Side-chain changes in a minibinder against a Bacteroidota ankyrin repeat protein

A surface that mixes greasy and charged side chains poses a chemical problem: a binder has to cover the first kind without stripping water from the second and leaving it unpartnered. The target here, an ankyrin repeat domain-containing protein from Bacteroidota, presented such a surface across its helices and loops. All structures and binding effects described here were computed, not measured.

Target sequence: MKKPQRSKIKPLNYPVKVLVAWGEAISGNQKIRDWLIKNGYPELGLFCFALRNKEDAREWLMKNGYPHLMALINGGEGNEEAIKWLDKYKFHVMARMAEAIDGNKLAMRWLIDHNYRLFAVLAQKMKVVKDEIEDDNQDPHKISKE

Starting minibinder, 87 residues: MTVAEKFLKAYEEWKKTGMGLFDFMDAFAEKYGDEVPSDPNPEAANADEETVEEARKEIFEAAKDQPDGSGYTLKELIAIRDESLEQ

Predicted complex (target, then binder):
Amino acid sequence: MKKPQRSKIKPLNYPVKVLVAWGEAISGNQKIRDWLIKNGYPELGLFCFALRNKEDAREWLMKNGYPHLMALINGGEGNEEAIKWLDKYKFHVMARMAEAIDGNKLAMRWLIDHNYRLFAVLAQKMKVVKDEIEDDNQDPHKISKE
Amino acid sequence: MTVAEKFLKAYEEWKKTGMGLFDFMDAFAEKYGDEVPSDPNPEAANADEETVEEARKEIFEAAKDQPDGSGYTLKELIAIRDESLEQ
């Protein structure tokens, strides 16, 4: 069971079922996303909003001690300083995830080769979300209002 | 204070400055980077397909009665969480 604590910077040391739930929420399952928020994993549920550019969720992550999740999002958006921060702060797996989200196939391979398969799956799901948002934002017909 | 509590305090002070976010995050990591365990759970990292599928079934069952469309906004979900998790 995840211990919901404000101001906790921690590795992705969640039980397997929580990581699986996180992947479902990232991919768009709103019931599982809301379940995470209400059942002890608010950082993972609100991450799904933050990944989708909701500023209230991004601010919440920073204010509640989840800058590593913000760095993951920023790194996945191509911010190299966020990836350096993850490595410098010793979140090496999350740094590789961020690189994988940003399209680095060697980072995706690294995750698989080092037995971080669930995290590779998570990174791929996050990449799908970011790619869809980027496509929508660059479509002249779909001017972002968010 | 935990390192996460140190981060929250430093973040609130940073918001009062004109410093770039990444300069702040880099300075924080320089000072406190050794205080945080950083690697994910190896057991979760090595879970096989059967374990993953069983976990999926458990989560879908656990969440099946979760209301999701009752009109809650992102602000309302944040407010509900903030009231319930200080301890």

Each trial was built on and compared with the reference, meaning the best design up to that point. The first reference was the starting design, which could not be placed reliably on the target. All changes were made in the binder.

Trial 1. In terms of predicted binding, Phe7Met was neither a gain nor a loss relative to the reference. The change replaced an aromatic ring in helix 1 with a flexible nonpolar chain. Neither design had a dependable bound position, so their contacts could not be compared, and Phe7 stayed.

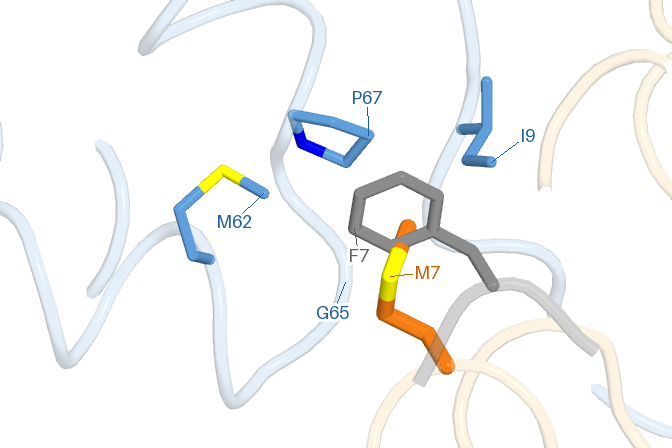
Phe7Met, with the old side chain in gray, the new one in orange, and target Ile9, Met62, Gly65 and Pro67 in blue. Throughout, dashed lines are the polar contacts of just the one model drawn; only those that persist from model to model count as bonds in the text.

Trial 2. When Gln66Thr was put into the binder, predicted affinity for the target held. A shorter, branched polar residue at this loop position left the docking as uncertain as before, and the change was not kept.

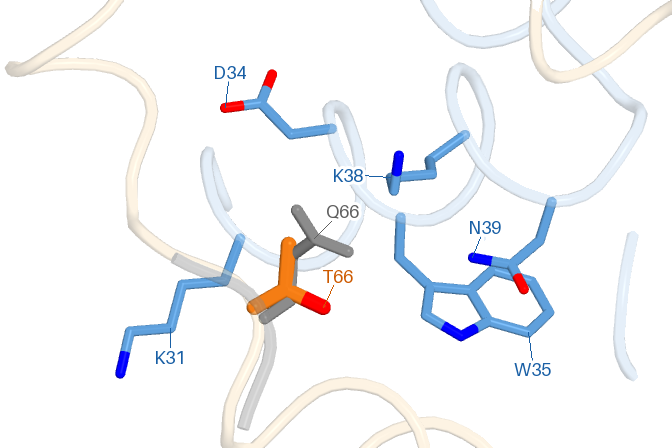
Gln66Thr with target Lys31, Asp34, Trp35, Lys38 and Asn39.

Trial 3. Modelled binding, given Phe7Ile, stayed about level. Like methionine, the branched isoleucine failed to settle the binder on the target, so the starting design remained the reference.

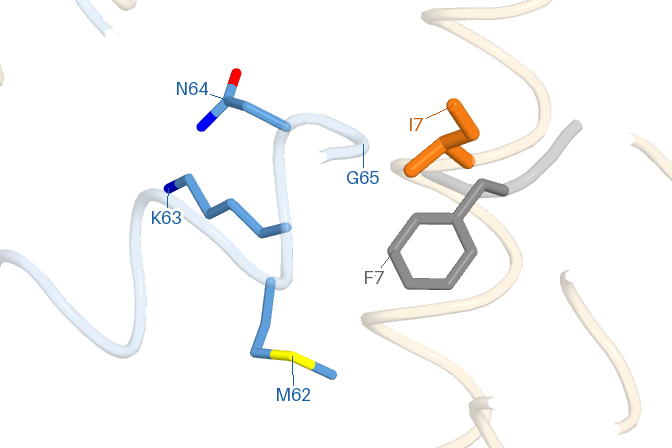
Phe7Ile, with the old binder laid onto the new pose, beside target Met62, Lys63, Asn64 and Gly65.

Trial 4. Once Phe22Tyr was introduced, the predicted interaction strengthened. The binder now took up a well-defined position, with Tyr22 of helix 2 lying against target Ala71, Asn74, Glu81, Ala82 and Trp85 and hydrogen bonding to Asn74. Tyrosine adds only a hydroxyl to phenylalanine, so that bond plausibly fixed the ring in this partly polar pocket. The variant became the reference.

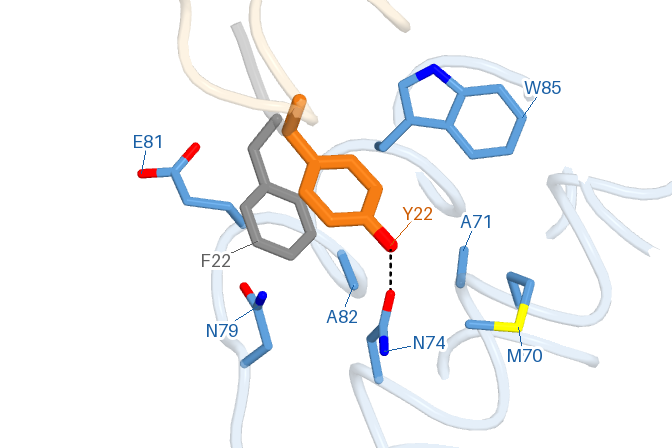
Phe22Tyr with target Ala71, Asn74, Glu81, Ala82 and Trp85.

Trial 5. With Tyr22Gln, binding was predicted to be compromised. The reliable placement seen with tyrosine disappeared. Glutamine can form hydrogen bonds but has no broad ring to lay against target Trp85 and the nearby alanines, which suggested that polarity alone was not enough. Tyr22 stayed.

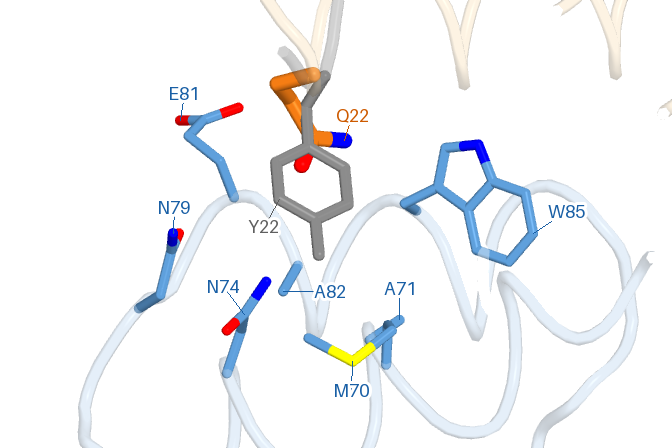
Tyr22Gln with target Ala71, Asn74, Glu81, Ala82 and Trp85.

Trial 6. The Ala44Val variant's computed engagement with the target remained steady. In a binder loop, alanine had grazed target Val16 and Leu118, whereas valine rested more fully on Val16. Elsewhere, contact with target Asp34 appeared and contacts with Lys31 and Lys38 were lost, so the shifts may have cancelled. Ala44 was retained.

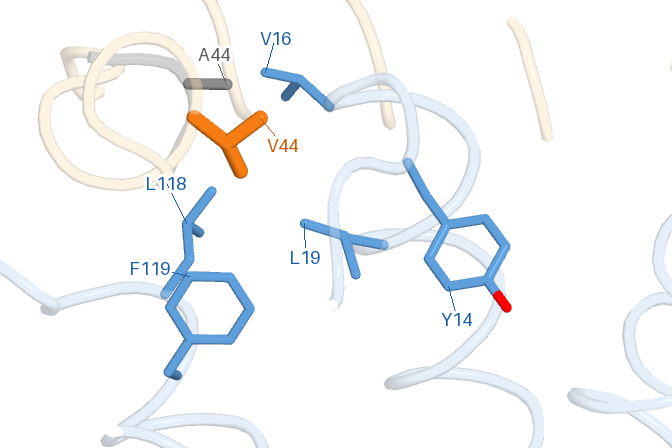
Ala44Val with target Tyr14, Val16, Leu19, Leu118 and Phe119.

Trial 7. In terms of predicted binding, Ala29Met together with Arg81Gly was an improvement over the reference. In helix 2, Ala29 had touched target Tyr89 and bonded to it through the backbone; methionine lacked that bond but reached Ile9 and Trp85 as well as Tyr89. In helix 4, Arg81 had leaned on target Pro42 and Trp60 with its positive charge near Lys8, while glycine only skimmed Ile37, Pro42 and Trp60. Binder Asp26 also gained a hydrogen bond to target Tyr89. Wider nonpolar contact, relief of charge repulsion or both could have helped, but neither change was tested alone. Both were carried forward.

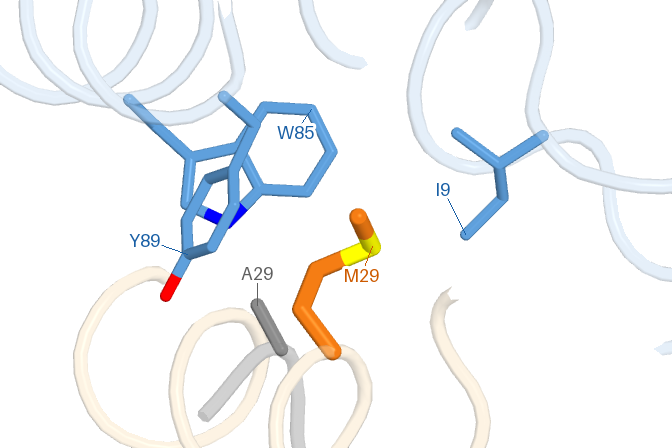
Ala29Met with target Ile9, Trp85 and Tyr89.

Trial 8. When Tyr22Ile was put into the binder, predicted affinity fell. Isoleucine still met target Glu81, Ala82 and Trp85 but lost Ala71 and Asn74, including the hydrogen bond. Binder Tyr11 also lost its bond to target Glu59. Taken with phenylalanine and glutamine, this suggested that the pocket favored a ring and a polar tip together, and Tyr22 was kept.

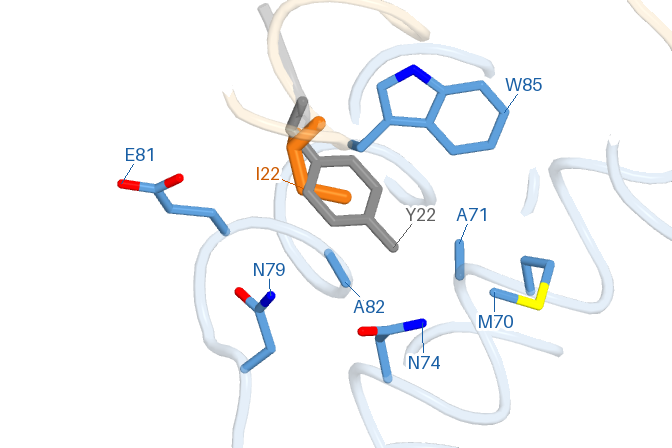
Tyr22Ile with target Ala71, Asn74, Glu81, Ala82 and Trp85.

Trial 9. Modelled binding, given Phe28Leu, stayed level. The helix 2 phenylalanine had only brushed target Ile9, and leucine sat against Pro67 instead. New contacts formed elsewhere with target Gly65, Met62 and Trp85, while binder Tyr22 drew away from target Ala71. The rearrangement brought no clear advantage, and Phe28 remained.

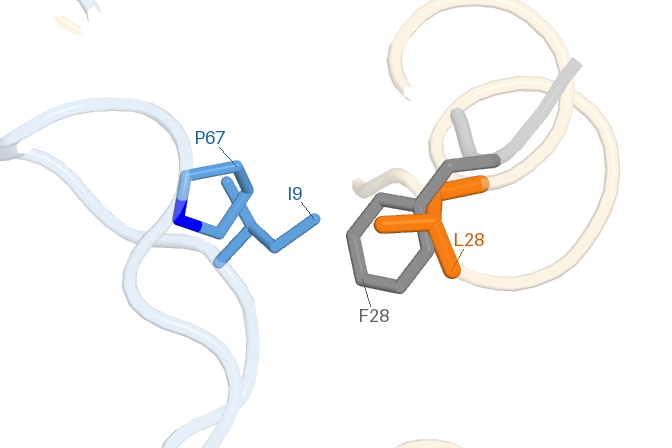
Phe28Leu with target Ile9 and Pro67.

Trial 10. Once Gly69Thr was introduced, the computed interaction strengthened. The loop glycine had scarcely reached target Arg33 and Asp34, whereas threonine rested on Asp34 and hydrogen bonded to it, a natural pairing of hydroxyl and carboxylate. Binder Gln66 gained bonds to the target backbone at Lys31 and Trp35, as did binder Ser84 at Gly40. Replacing a flexible glycine may also have steadied the loop. Thr69 joined the reference.

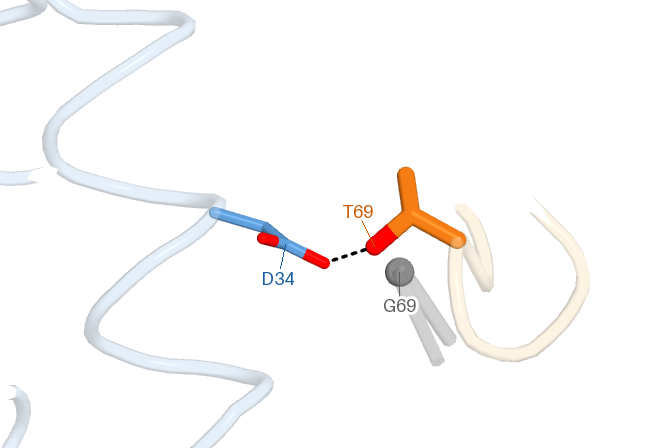
Gly69Thr with target Asp34.

Trial 11. With Met25Val, binding was expected to suffer. Both side chains touched target Pro67 and Trp85 from helix 2, but the backbone hydrogen bond to Trp85 was absent with valine. Binder Tyr22 also lost its close fit against target Asn74, and a new salt bridge from binder Glu49 to target Arg117 apparently did not compensate. Valine is shorter and less suited to a helix, and may have seated this region poorly. Met25 stayed.

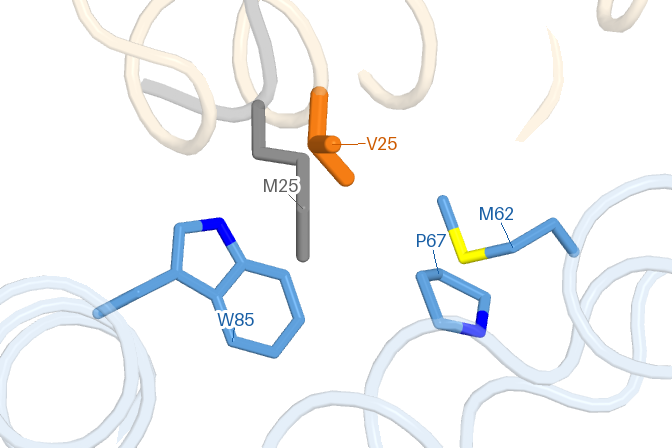
Met25Val with target Met62, Pro67 and Trp85.

Trial 12. The Ser38Val variant's predicted engagement remained steady. The loop serine had lain just within reach of target Pro11 and Lys90, and valine made firmer contact with Lys90. Leaning on a flexible lysine probably buried little nonpolar surface, and the change was set aside.

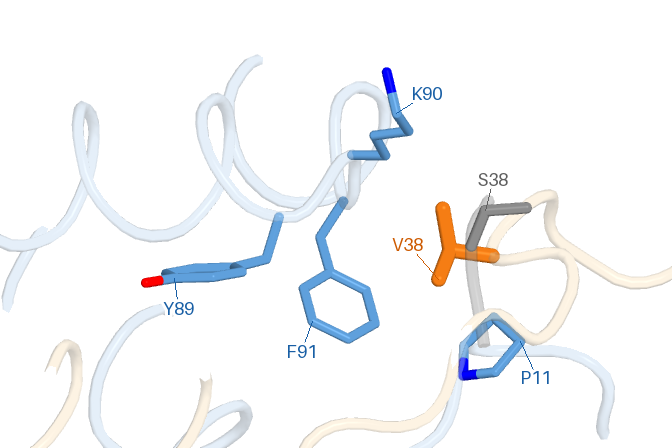
Ser38Val with target Pro11, Tyr89, Lys90 and Phe91.

Trial 13. In terms of modelled binding, Asp39Glu was neither a gain nor a loss. The loop aspartate had sat against target His92 and Val93 and hydrogen bonded to their backbone. The longer glutamate bonded to target Tyr116 instead, apparently trading one polar attachment for another of similar worth. The reference kept Asp39.

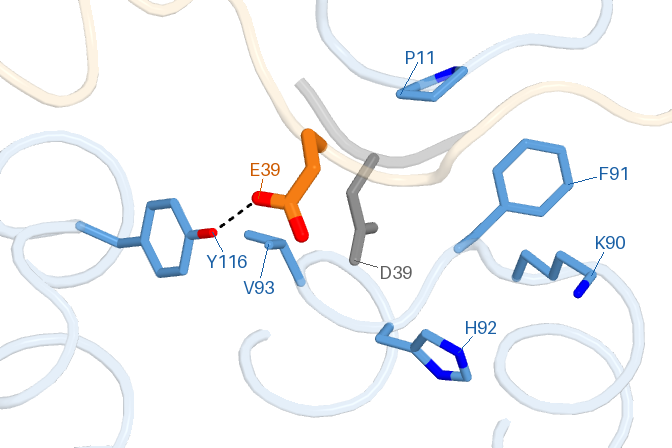
Asp39Glu with target His92, Val93 and Tyr116.

Trial 14. When Leu74Tyr was put into helix 4, predicted affinity fell. Tyrosine kept leucine's contacts with target Phe49 and Lys54, added Asp56 and Ala57, and bonded to the Ala57 backbone. However, binder Ile78 lost target Asp56, and binder Gln66 lost its bond to target Trp35. The larger ring may have displaced its neighbors at a cost greater than its own gains, and Leu74 stayed.

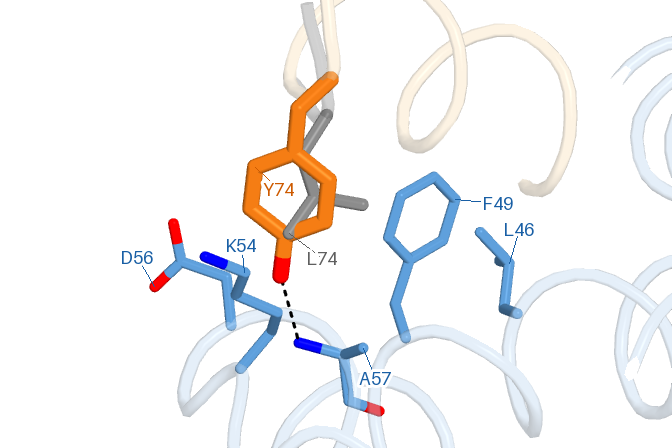
Leu74Tyr with target Phe49, Lys54, Asp56 and Ala57.

Trial 15. Computed binding, given Asp82Tyr, rose. The helix 4 aspartate had hydrogen bonded to target Trp60, while tyrosine lay against Trp60 and Asn64 and bonded to Asn64. As at binder position 22, a ring with a hydroxyl seemed to suit a tryptophan beside an asparagine. Farther away, binder Pro40 gained contact with target Lys90 and Phe91, and binder Asn41 bonded to the Lys90 backbone. This variant became the reference.

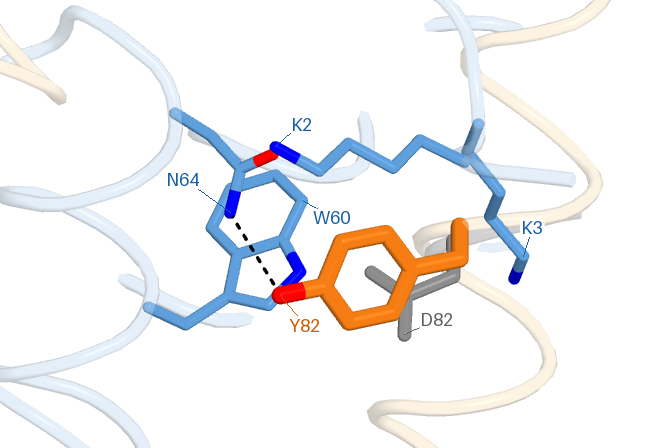
Asp82Tyr with target Trp60 and Asn64.

Trial 16. Once Ala45Glu was introduced, the predicted interaction weakened sharply. The loop alanine had nestled against target Leu118 and Phe119, with backbone-to-backbone hydrogen bonds to Asn115 and Leu118. Glutamate kept a backbone bond to Asn115 but moved onto target Tyr116, and binder Pro37 and Pro40 lost contacts too. A long, charged side chain probably could not fit the snug nonpolar spot and forced the loop to shift. Ala45 was retained.

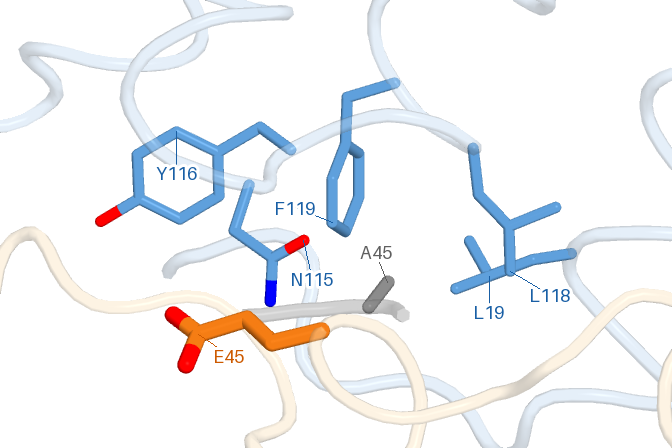
Ala45Glu with target Asn115, Tyr116, Leu118 and Phe119.

Trial 17. With Val52Met, binding was predicted to be compromised. In helix 3, valine had made only glancing contact with target Val20 and Leu118, and methionine pressed more fully on Val20. Binder Pro40 gained target Val93 and Phe119, but binder Val36 and Pro37 lost their hold around target Ile9 and Lys10. The extra length may have disturbed the loop's fit, and the change was dropped.

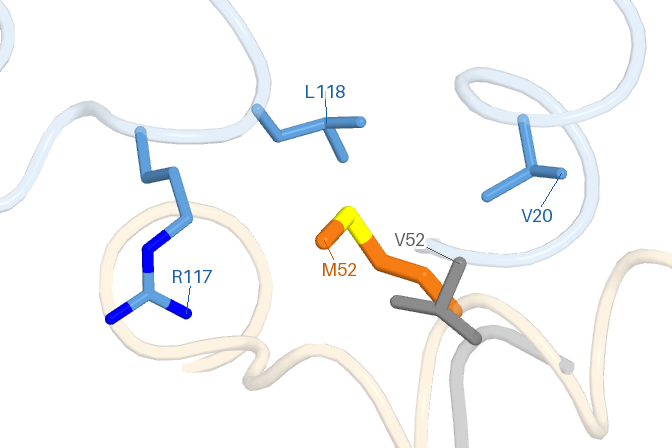
Val52Met with target Val20, Arg117 and Leu118.

The best design overall was the trial 15 variant, carrying Phe22Tyr, Ala29Met, Gly69Thr, Arg81Gly and Asp82Tyr. Its predicted binding was far better than that of the starting design, and its interface was modelled with confidence.

Final sequence: MTVAEKFLKAYEEWKKTGMGLYDFMDAFMEKYGDEVPSDPNPEAANADEETVEEARKEIFEAAKDQPDTSGYTLKELIAIGYESLEQ

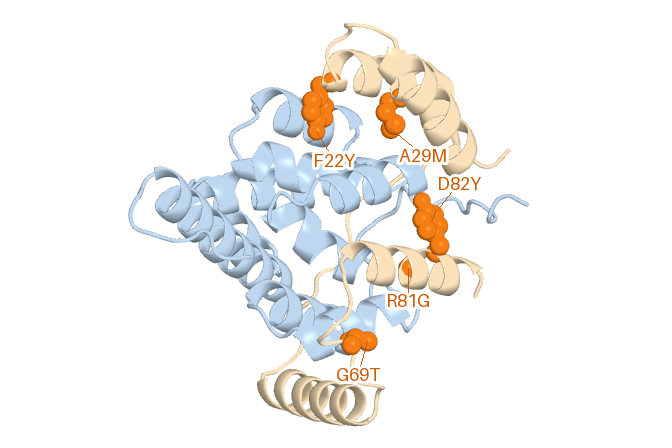
The whole final complex, with the target in pale blue, the binder in pale orange and the side chains that differ from the start as orange spheres.

For this target, the predictions favored tyrosine where a tryptophan and an asparagine lay together: binder position 22 at target Trp85 and Asn74, and position 82 at Trp60 and Asn64. They also favored a small hydrogen bond donor, threonine, at position 69 facing target Asp34, and methionine over valine at 25 against target Pro67 and Trp85. Methionine at 29 and glycine at 81 were supported only as a pair. Position 45 did far better small and nonpolar, with its backbone paired to the target beside Leu118 and Phe119.

The predictions argued most strongly against a long acidic side chain at binder position 45. They also disfavored giving up the ring or hydroxyl at 22, and added bulk at 52 or 74, even though the larger residues made closer local contact. The changes tried at 28, 38, 39 and 44 mattered little, while those at 7 and 66 were tested only before the binder had a reliable placement. Overall, the predictions favored side chains that matched the local chemistry while leaving the rest of the interface well seated.